# Designing a helical minibinder for Tai4

How can a small protein grip a surface that mixes oily side chains, charges of both signs and exposed backbone? Burying nonpolar groups is usually favorable, but polar groups that lose their water need new partners. This is the problem posed by our site on Tai4, a type VI secretion system amidase immunity protein from Gammaproteobacteria. All structures and binding changes described here are computed predictions, not experimental observations.

Target sequence: MAHTNMTGRAWLLALCAVSSSSALAVDFAAAREQQFKQACMTDATVAAGQREALCRCVFEAFAYGGDTRFGITDVLALDARVWEAPDQRLPKSALGDNVRSIRQACVRESAR

Starting binder, 87 residues: MSEREQLERFLKLYQKALENYQTFLKARRFRERGGERGSSAEARRLRRDWEELKDAFAGRYSDAQIEQLIEEAKQQIAQVRAQLAAL

Modelled complex:
Amino acid sequence: MAHTNMTGRAWLLALCAVSSSSALAVDFAAAREQQFKQACMTDATVAAGQREALCRCVFEAFAYGGDTRFGITDVLALDARVWEAPDQRLPKSALGDNVRSIRQACVRESAR
Amino acid sequence: MSEREQLERFLKLYQKALENYQTFLKARRFRERGGERGSSAEARRLRRDWEELKDAFAGRYSDAQIEQLIEEAKQQIAQVRAQLAAL
């Protein structure tokens, strides 16, 4: 029933009846990161060995960065298939332009 | 990363999400009332908010779904704040 893995993550679950609130907070953040990576890792326009670093860079900028009005939940609302070819498929919009710009910076960072 | 730093990062994530969910819902409701034709500073701001956020939300979520996302974000923020206070 309860999953009590001690994994060294940000938050440890205590096994208690009805103490599922902490698990939901951790699961929510982890689910958003996993959802993003699954889509972002389909990017065929960058080398396979570069993709994980690129996707982490973009995720962190939108999840935890402060330089844009858009957050990771806005990015996740985009059609997941845009990530197969982001330069071509991101919408021509403030959100799409911002993702495109941040991704381009992250491509440069992940190529080093 | 310390537990406090990780919780502060989670707080930023949820606060940004909450802000944009609330902003979009307000902008959509304003537009539905015909307010997009107004010339006030508020009307211009809400039109800009609609234009910036519609590609993420307008075709994906009903008002009820956005209201649910708002409540979930508030719940996460409260939980993270409680955990921070306990450190």

The binder has three helices. The first runs past target Phe28, Glu60, Tyr64 and the stretch from Thr68 to Asp74. The second meets target Arg69, Phe70, Asp74, Ala77 and Ser93, and the third reaches target Phe28. Each design adds mutations to the template, meaning the best binder so far, which at first is the starting sequence. Mutations always refer to binder positions.

1. What does L13F + K16M + Q76A do? Predicted binding is much weaker. In the template, Leu13 rests against target Tyr64 and Ile72, Lys16 hydrogen bonds to the backbone of target Thr68, and Gln76 lies against target Phe28. The variant has no reliable pose. Extra bulk, a missing hydrogen bond donor and a shortened side chain could each contribute.

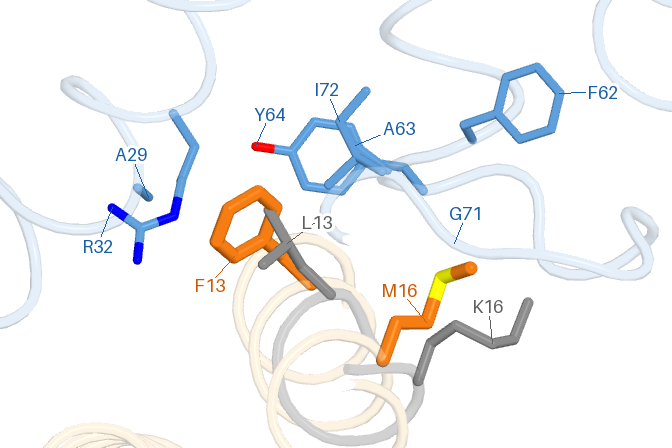
L13F + K16M near target Tyr64, Gly71 and Ile72, with old side chains gray, new ones orange and target residues blue. The close-ups each come from a single predicted structure, whose polar contacts are dashed; the text goes by what most predictions agree on, which may be fewer bonds.

2. How does E3H + R9Y + N20L, all in the first helix, fare? It is predicted to destabilize the complex greatly. Binder Glu3 has no steady partner, but Arg9 forms a salt bridge with target Glu60, and Asn20 hydrogen bonds to target Asp74 and the Arg69 backbone. Tyrosine lacks the charge and leucine the amide, which may explain the loss, though the new contacts are uncertain.

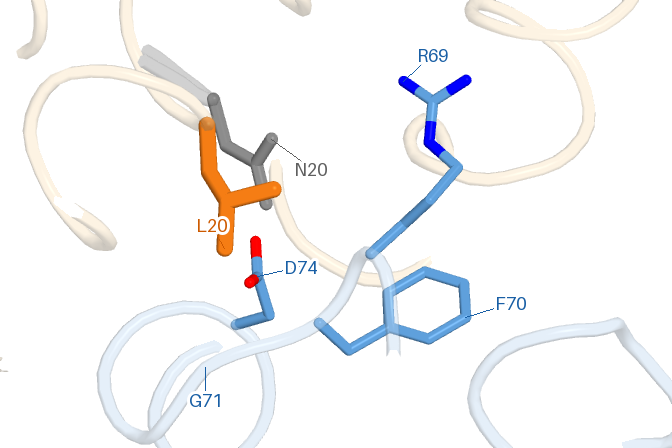
N20L beside target Arg69, Phe70 and Asp74.

3. What happens with K16L alone? Predicted binding becomes far weaker, and the binder cannot be placed with confidence. Leucine offers hydrocarbon, as the lysine stem does against target Gly71, but its side chain cannot donate a hydrogen bond to the target's Thr68 backbone. This loop seems to call for a long side chain with a polar tip.

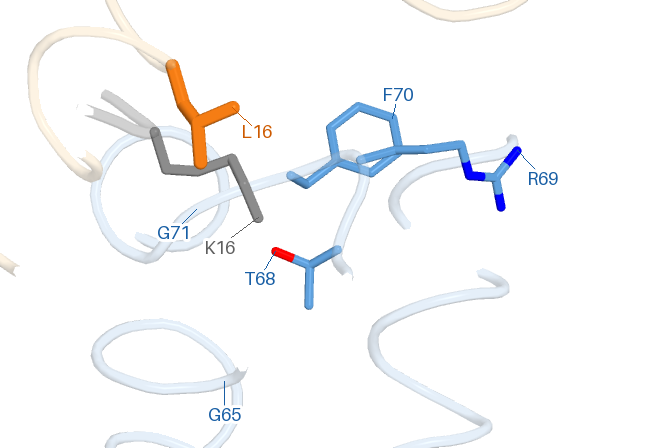
K16L against target Thr68, Arg69, Phe70 and Gly71.

4. And R9M on its own? This mutation is predicted to destabilize the complex severely, leaving no trustworthy pose. Methionine could in principle lie along target Tyr64 as arginine does, but cannot pair with target Glu60. Losing a polar end here may be the cost, although this design cannot separate charge from polarity.

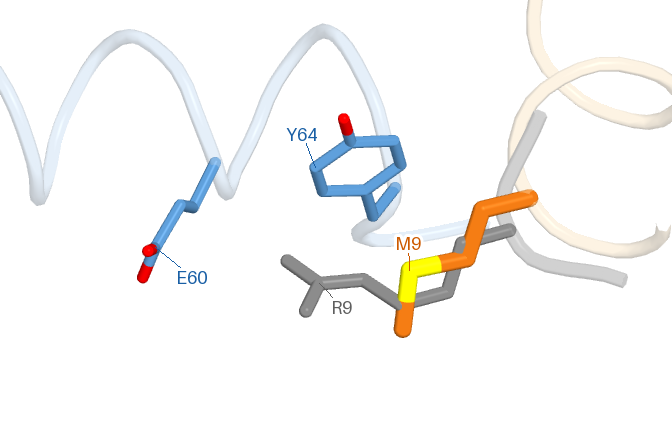
R9M with target Glu60 and Tyr64.

5. What follows from N20E + Y61R + Q83E? Much weaker binding is predicted. Binder Tyr61, in a loop, only grazes target Ala77, and binder Gln83 has no lasting contact. Position 20 is the natural suspect, since glutamate would bring a negative charge beside target Asp74. With several mutations and an unresolved pose, that remains an inference.

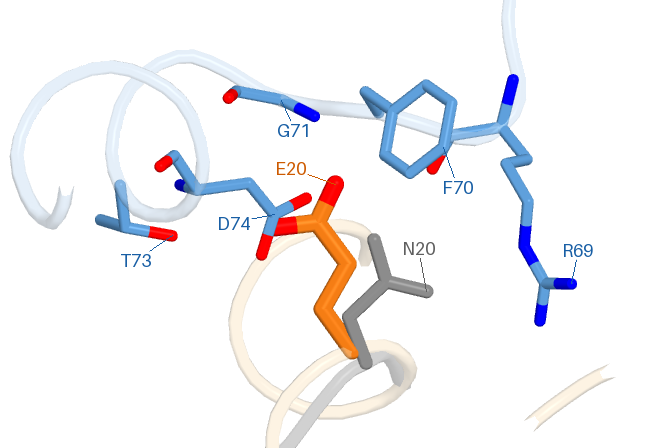
N20E overlaid on the template's pose, near target Arg69, Thr73 and Asp74.

6. Where does R9D + Y14I + A56L lead? Predicted binding is weaker, with no dependable arrangement of the partners. Aspartate would face the like charge of target Glu60. Isoleucine removes the binder's Tyr14, which touches target Phe28 and hydrogen bonds to the Ala25 backbone. Leucine adds bulk where alanine just brushes target Asp74, Ala77 and Leu95. Any of these could matter.

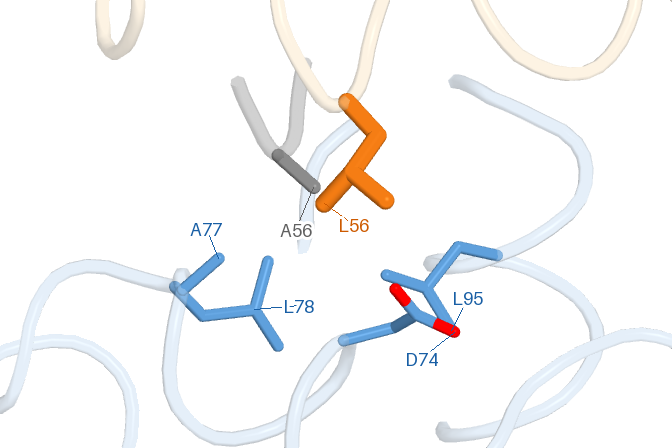
A56L among target Asp74, Ala77, Leu78 and Leu95.

7. What if amides become acids, in N20E + Q76E + Q83E? The complex is predicted to be far less stable, and its geometry is uncertain. Binder Glu20 again risks repelling target Asp74, while binder Glu76 would put a charge by target Phe28. The case for keeping Asn20 grows, though it is not tested alone.

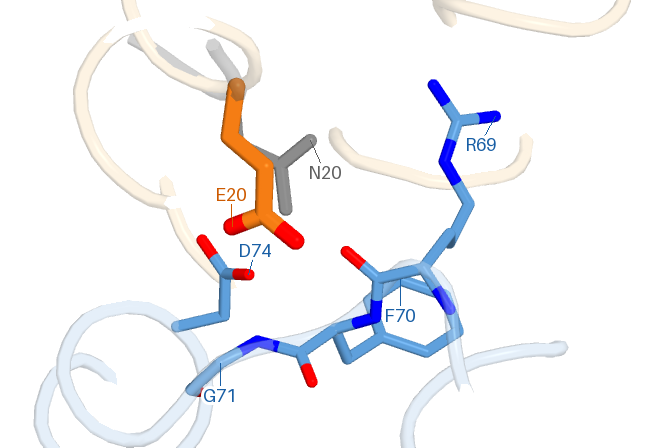
N20E superimposed on the template's pose, with target Arg69, Gly71 and Asp74.

8. How does the complex respond to D49W + L53W + R60K? Predicted binding weakens sharply. The template's Asp49 pairs with target Arg69, its Leu53 leans on target Phe70, and its Arg60 hydrogen bonds to the backbone of target Ala77. The tryptophans may both sacrifice a salt bridge and crowd the target loop, but no firm pose is available to check this.

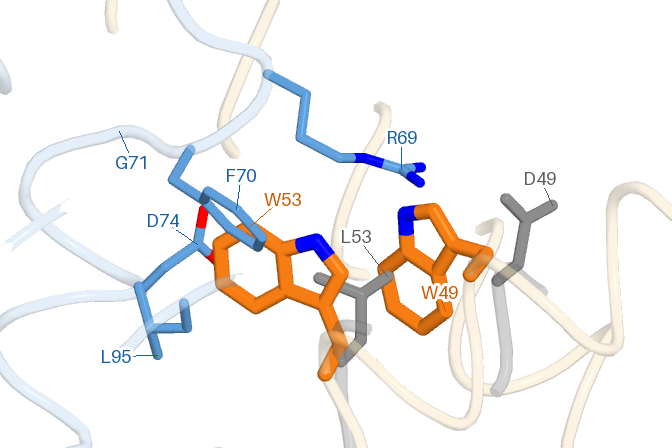
D49W + L53W laid onto the template's pose, near target Arg69, Phe70 and Asp74.

9. What comes of Q15R + F57Y + Q75A? Predicted binding is much stronger, and this design becomes the template. Binder positions 15 and 75 make no steady target contact before or after. In the second helix, Tyr57 keeps the ring's packing against target Asp74 and Ala77 and adds a hydrogen bond to Asp74. Giving that carboxylate a hydroxyl partner is the likeliest source of the gain.

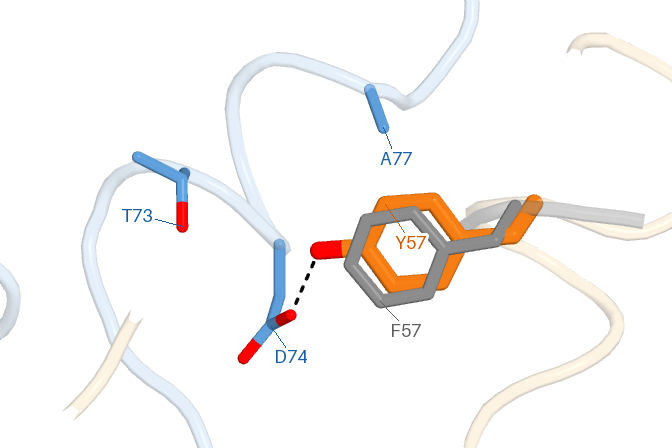
F57Y next to target Thr73, Asp74 and Ala77.

10. What does A56F do next door? It is predicted to destabilize the complex markedly. Alanine touches target Asp74, and phenylalanine also reaches target Phe70, Ala77 and Leu95. Elsewhere, binder Lys16 gains a hydrogen bond to target Thr68, but the first helix loses its salt bridge to target Glu60, its packing against Val26 and its hydrogen bond to the Tyr64 backbone. The ring seems to win local contact by disturbing the wider fit.

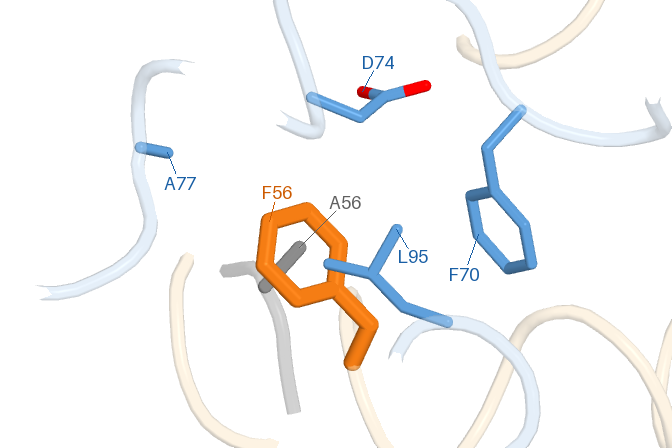
A56F amid target Phe70, Asp74, Ala77 and Leu95.

11. What if Y57F restores phenylalanine while Arg15 and Ala75 stay? Predicted binding is far weaker. The hydrogen bond to target Asp74 disappears, the ring hardly reaches that residue, and binder Leu13 loses contact with target Ala63. Because only the hydroxyl is removed, this design isolates its value and supports crediting Tyr57 for the earlier gain.

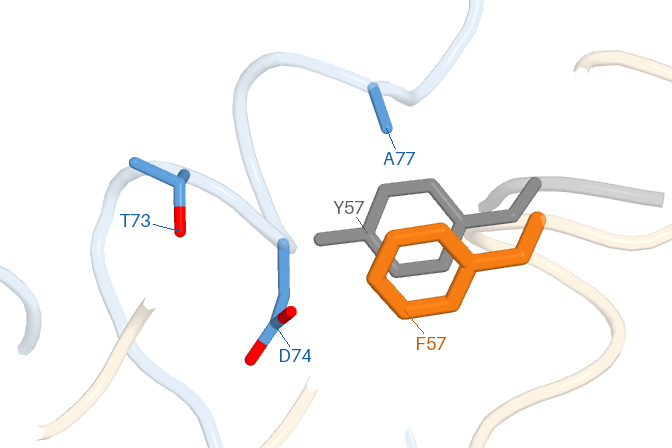
Y57F alongside target Thr73, Asp74 and Ala77.

12. Does shortening an acid, with E52D, matter? It is predicted to stabilize the complex, so Asp52 joins the template. Both acids form a salt bridge with target Arg69 and touch target Arg69 and Phe70, while binder Leu53 now loses its contact with that arginine. The contacts do not explain the gain. Perhaps the shorter side chain gives up less freedom on binding.

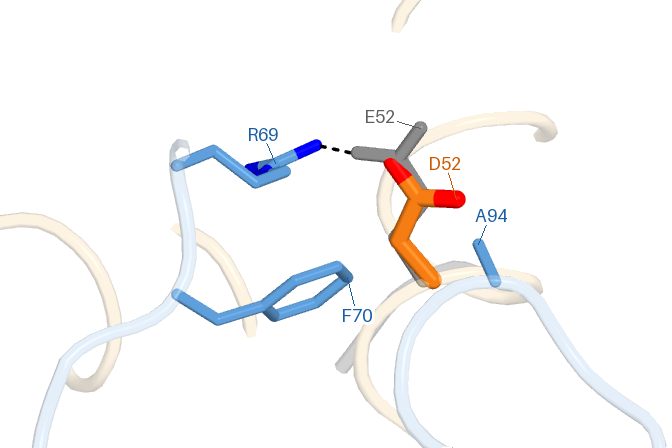
E52D near target Arg69, Phe70 and Ala94.

13. What is the effect of E3Y + K16S + L53Y? Binding is predicted to be much weaker. Binder Tyr3 only skims target Ser22, while Tyr53 gains a hydrogen bond to target Arg69 and broader packing. Ser16, however, loses lysine's bond to the target's Thr68 backbone and nearly all its contact along Arg69 to Gly71. That loss plausibly dominates, echoing K16L, though binder Asp52 and Gln79 also lose packing.

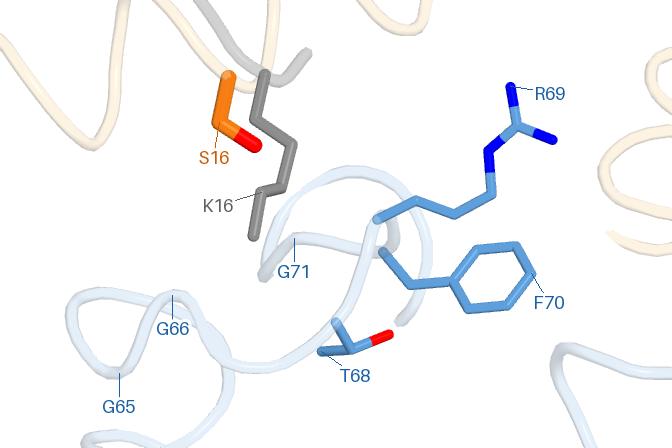
K16S facing target Thr68, Arg69, Phe70 and Gly71.

14. How about Q6I + K16F + L53N? A large destabilization is predicted, and no convincing pose emerges. Binder Gln6 has no regular contact to lose. Phenylalanine cannot reproduce lysine's hydrogen bond to the target loop, and asparagine gives target Phe70 a more polar neighbor than leucine. Either change, or both, may be responsible.

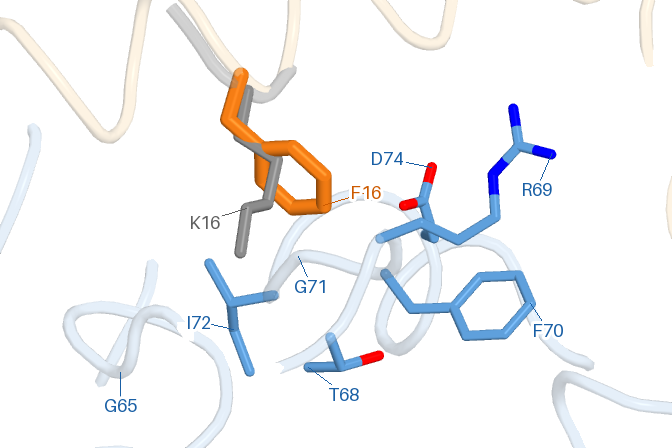
K16F placed on the template's pose, by target Thr68, Arg69, Phe70 and Gly71.

15. What happens when F10W + Y14K + Y21H replaces aromatics along the first helix? Predicted binding is far weaker. In the template, Phe10 covers target Ala25, Val26 and Ala29, Tyr14 meets target Phe28, and Tyr21 brushes target Thr73. None of the replacements holds a steady contact. The binder shifts, also losing interactions with target Glu60, Tyr64 and Arg69, which suggests that the mutated positions together help seat the helix.

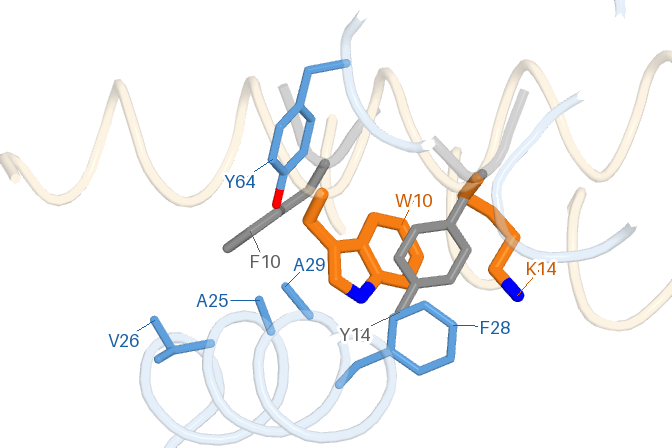
F10W + Y14K near target Ala25, Val26, Phe28 and Ala29.

16. What does F10K + R45E + L53F bring? Predicted binding is stronger, making this the new template. Binder Lys10 keeps contact with target Ala29 and trades its other packing for a salt bridge with target Asp27. Binder Phe53 spreads from target Phe70 onto Arg69 and Asp74, while position 45 still has no steady partner. Binder Leu13 and Tyr14 gain contact with target Ala29, though some packing elsewhere is lost. The charge pair and the larger ring may both help, but their shares cannot be separated.

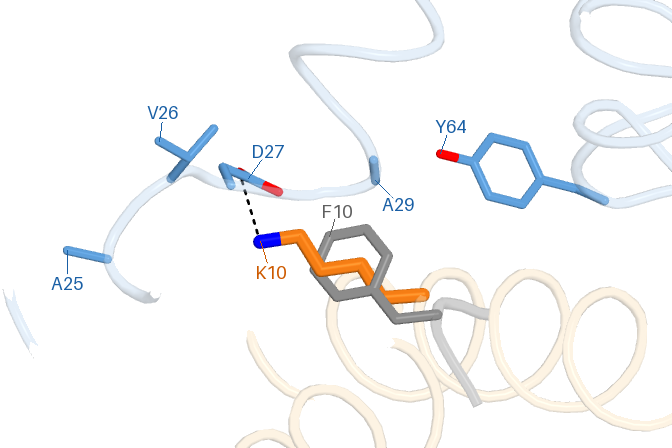
F10K beside target Val26, Asp27 and Ala29.

17. What does R9Q change? Predicted binding stays about the same, and the template keeps Arg9. Glutamine loses the salt bridge to target Glu60 but still rests on target Tyr64, so the charge pair appears dispensable here. The contrast with R9M may reflect glutamine's polar tip, or a template that now has more support elsewhere.

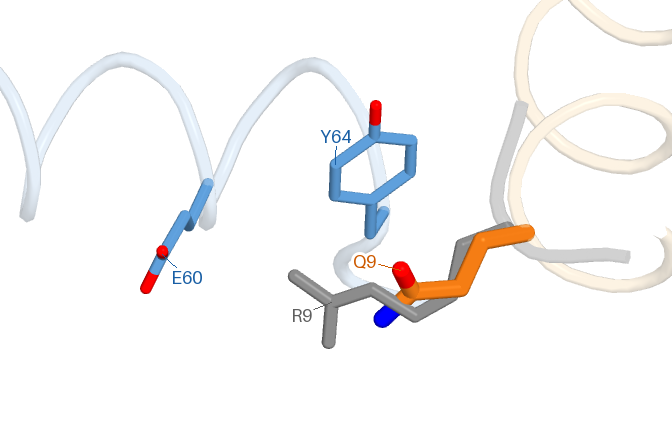
R9Q shown with target Glu60 and Tyr64.

The best binder overall is design 16, carrying F10K + Q15R + R45E + E52D + L53F + F57Y + Q75A. Its predicted binding is much stronger than that of the starting sequence, and its interface is modelled with confidence.

Final sequence: MSEREQLERKLKLYRKALENYQTFLKARRFRERGGERGSSAEARELRRDWEDFKDAYAGRYSDAQIEQLIEEAKAQIAQVRAQLAAL

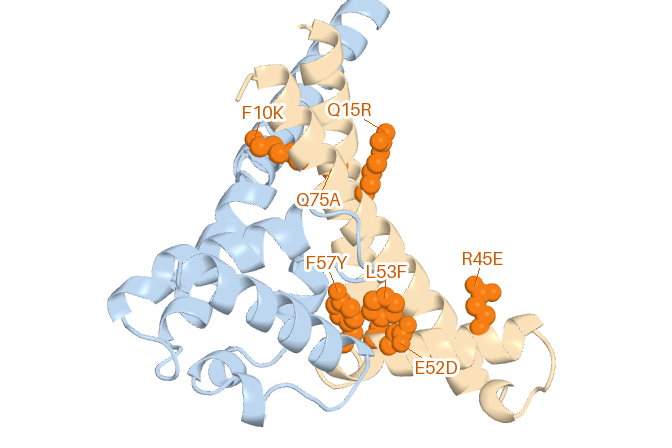
The whole final complex, with the target pale blue, the binder pale orange and side chains that differ from the start as orange spheres.

What, then, does Tai4 want from a binder? The predictions favor well-matched polar partners for the target stretch from Thr68 to Asp74. On the binder, that means a long donor, Lys16, for the loop backbone, a neutral amide, Asn20, and a hydroxyl-bearing ring, Tyr57, for target Asp74, and the acids Asp49 and Asp52 for target Arg69. Single mutations support the choices at 16, 52 and 57, while those at 20 and 49 rest on contacts and combined mutations.

Around this center, the predictions favor nonpolar packing from binder Leu13 against target Tyr64 and Ile72, binder Tyr14 against target Phe28, and binder Phe53 against target Phe70. Lysine at binder position 10 complements target Asp27, and position 9 accepts arginine or glutamine beside target Tyr64. The predictions argue against a bulky residue at 56, a nonpolar or short one at 16, removal of the hydroxyl at 57 and, less directly, an acid at 20. Extra contact at one position appears useful only when the rest of the interface can accommodate it.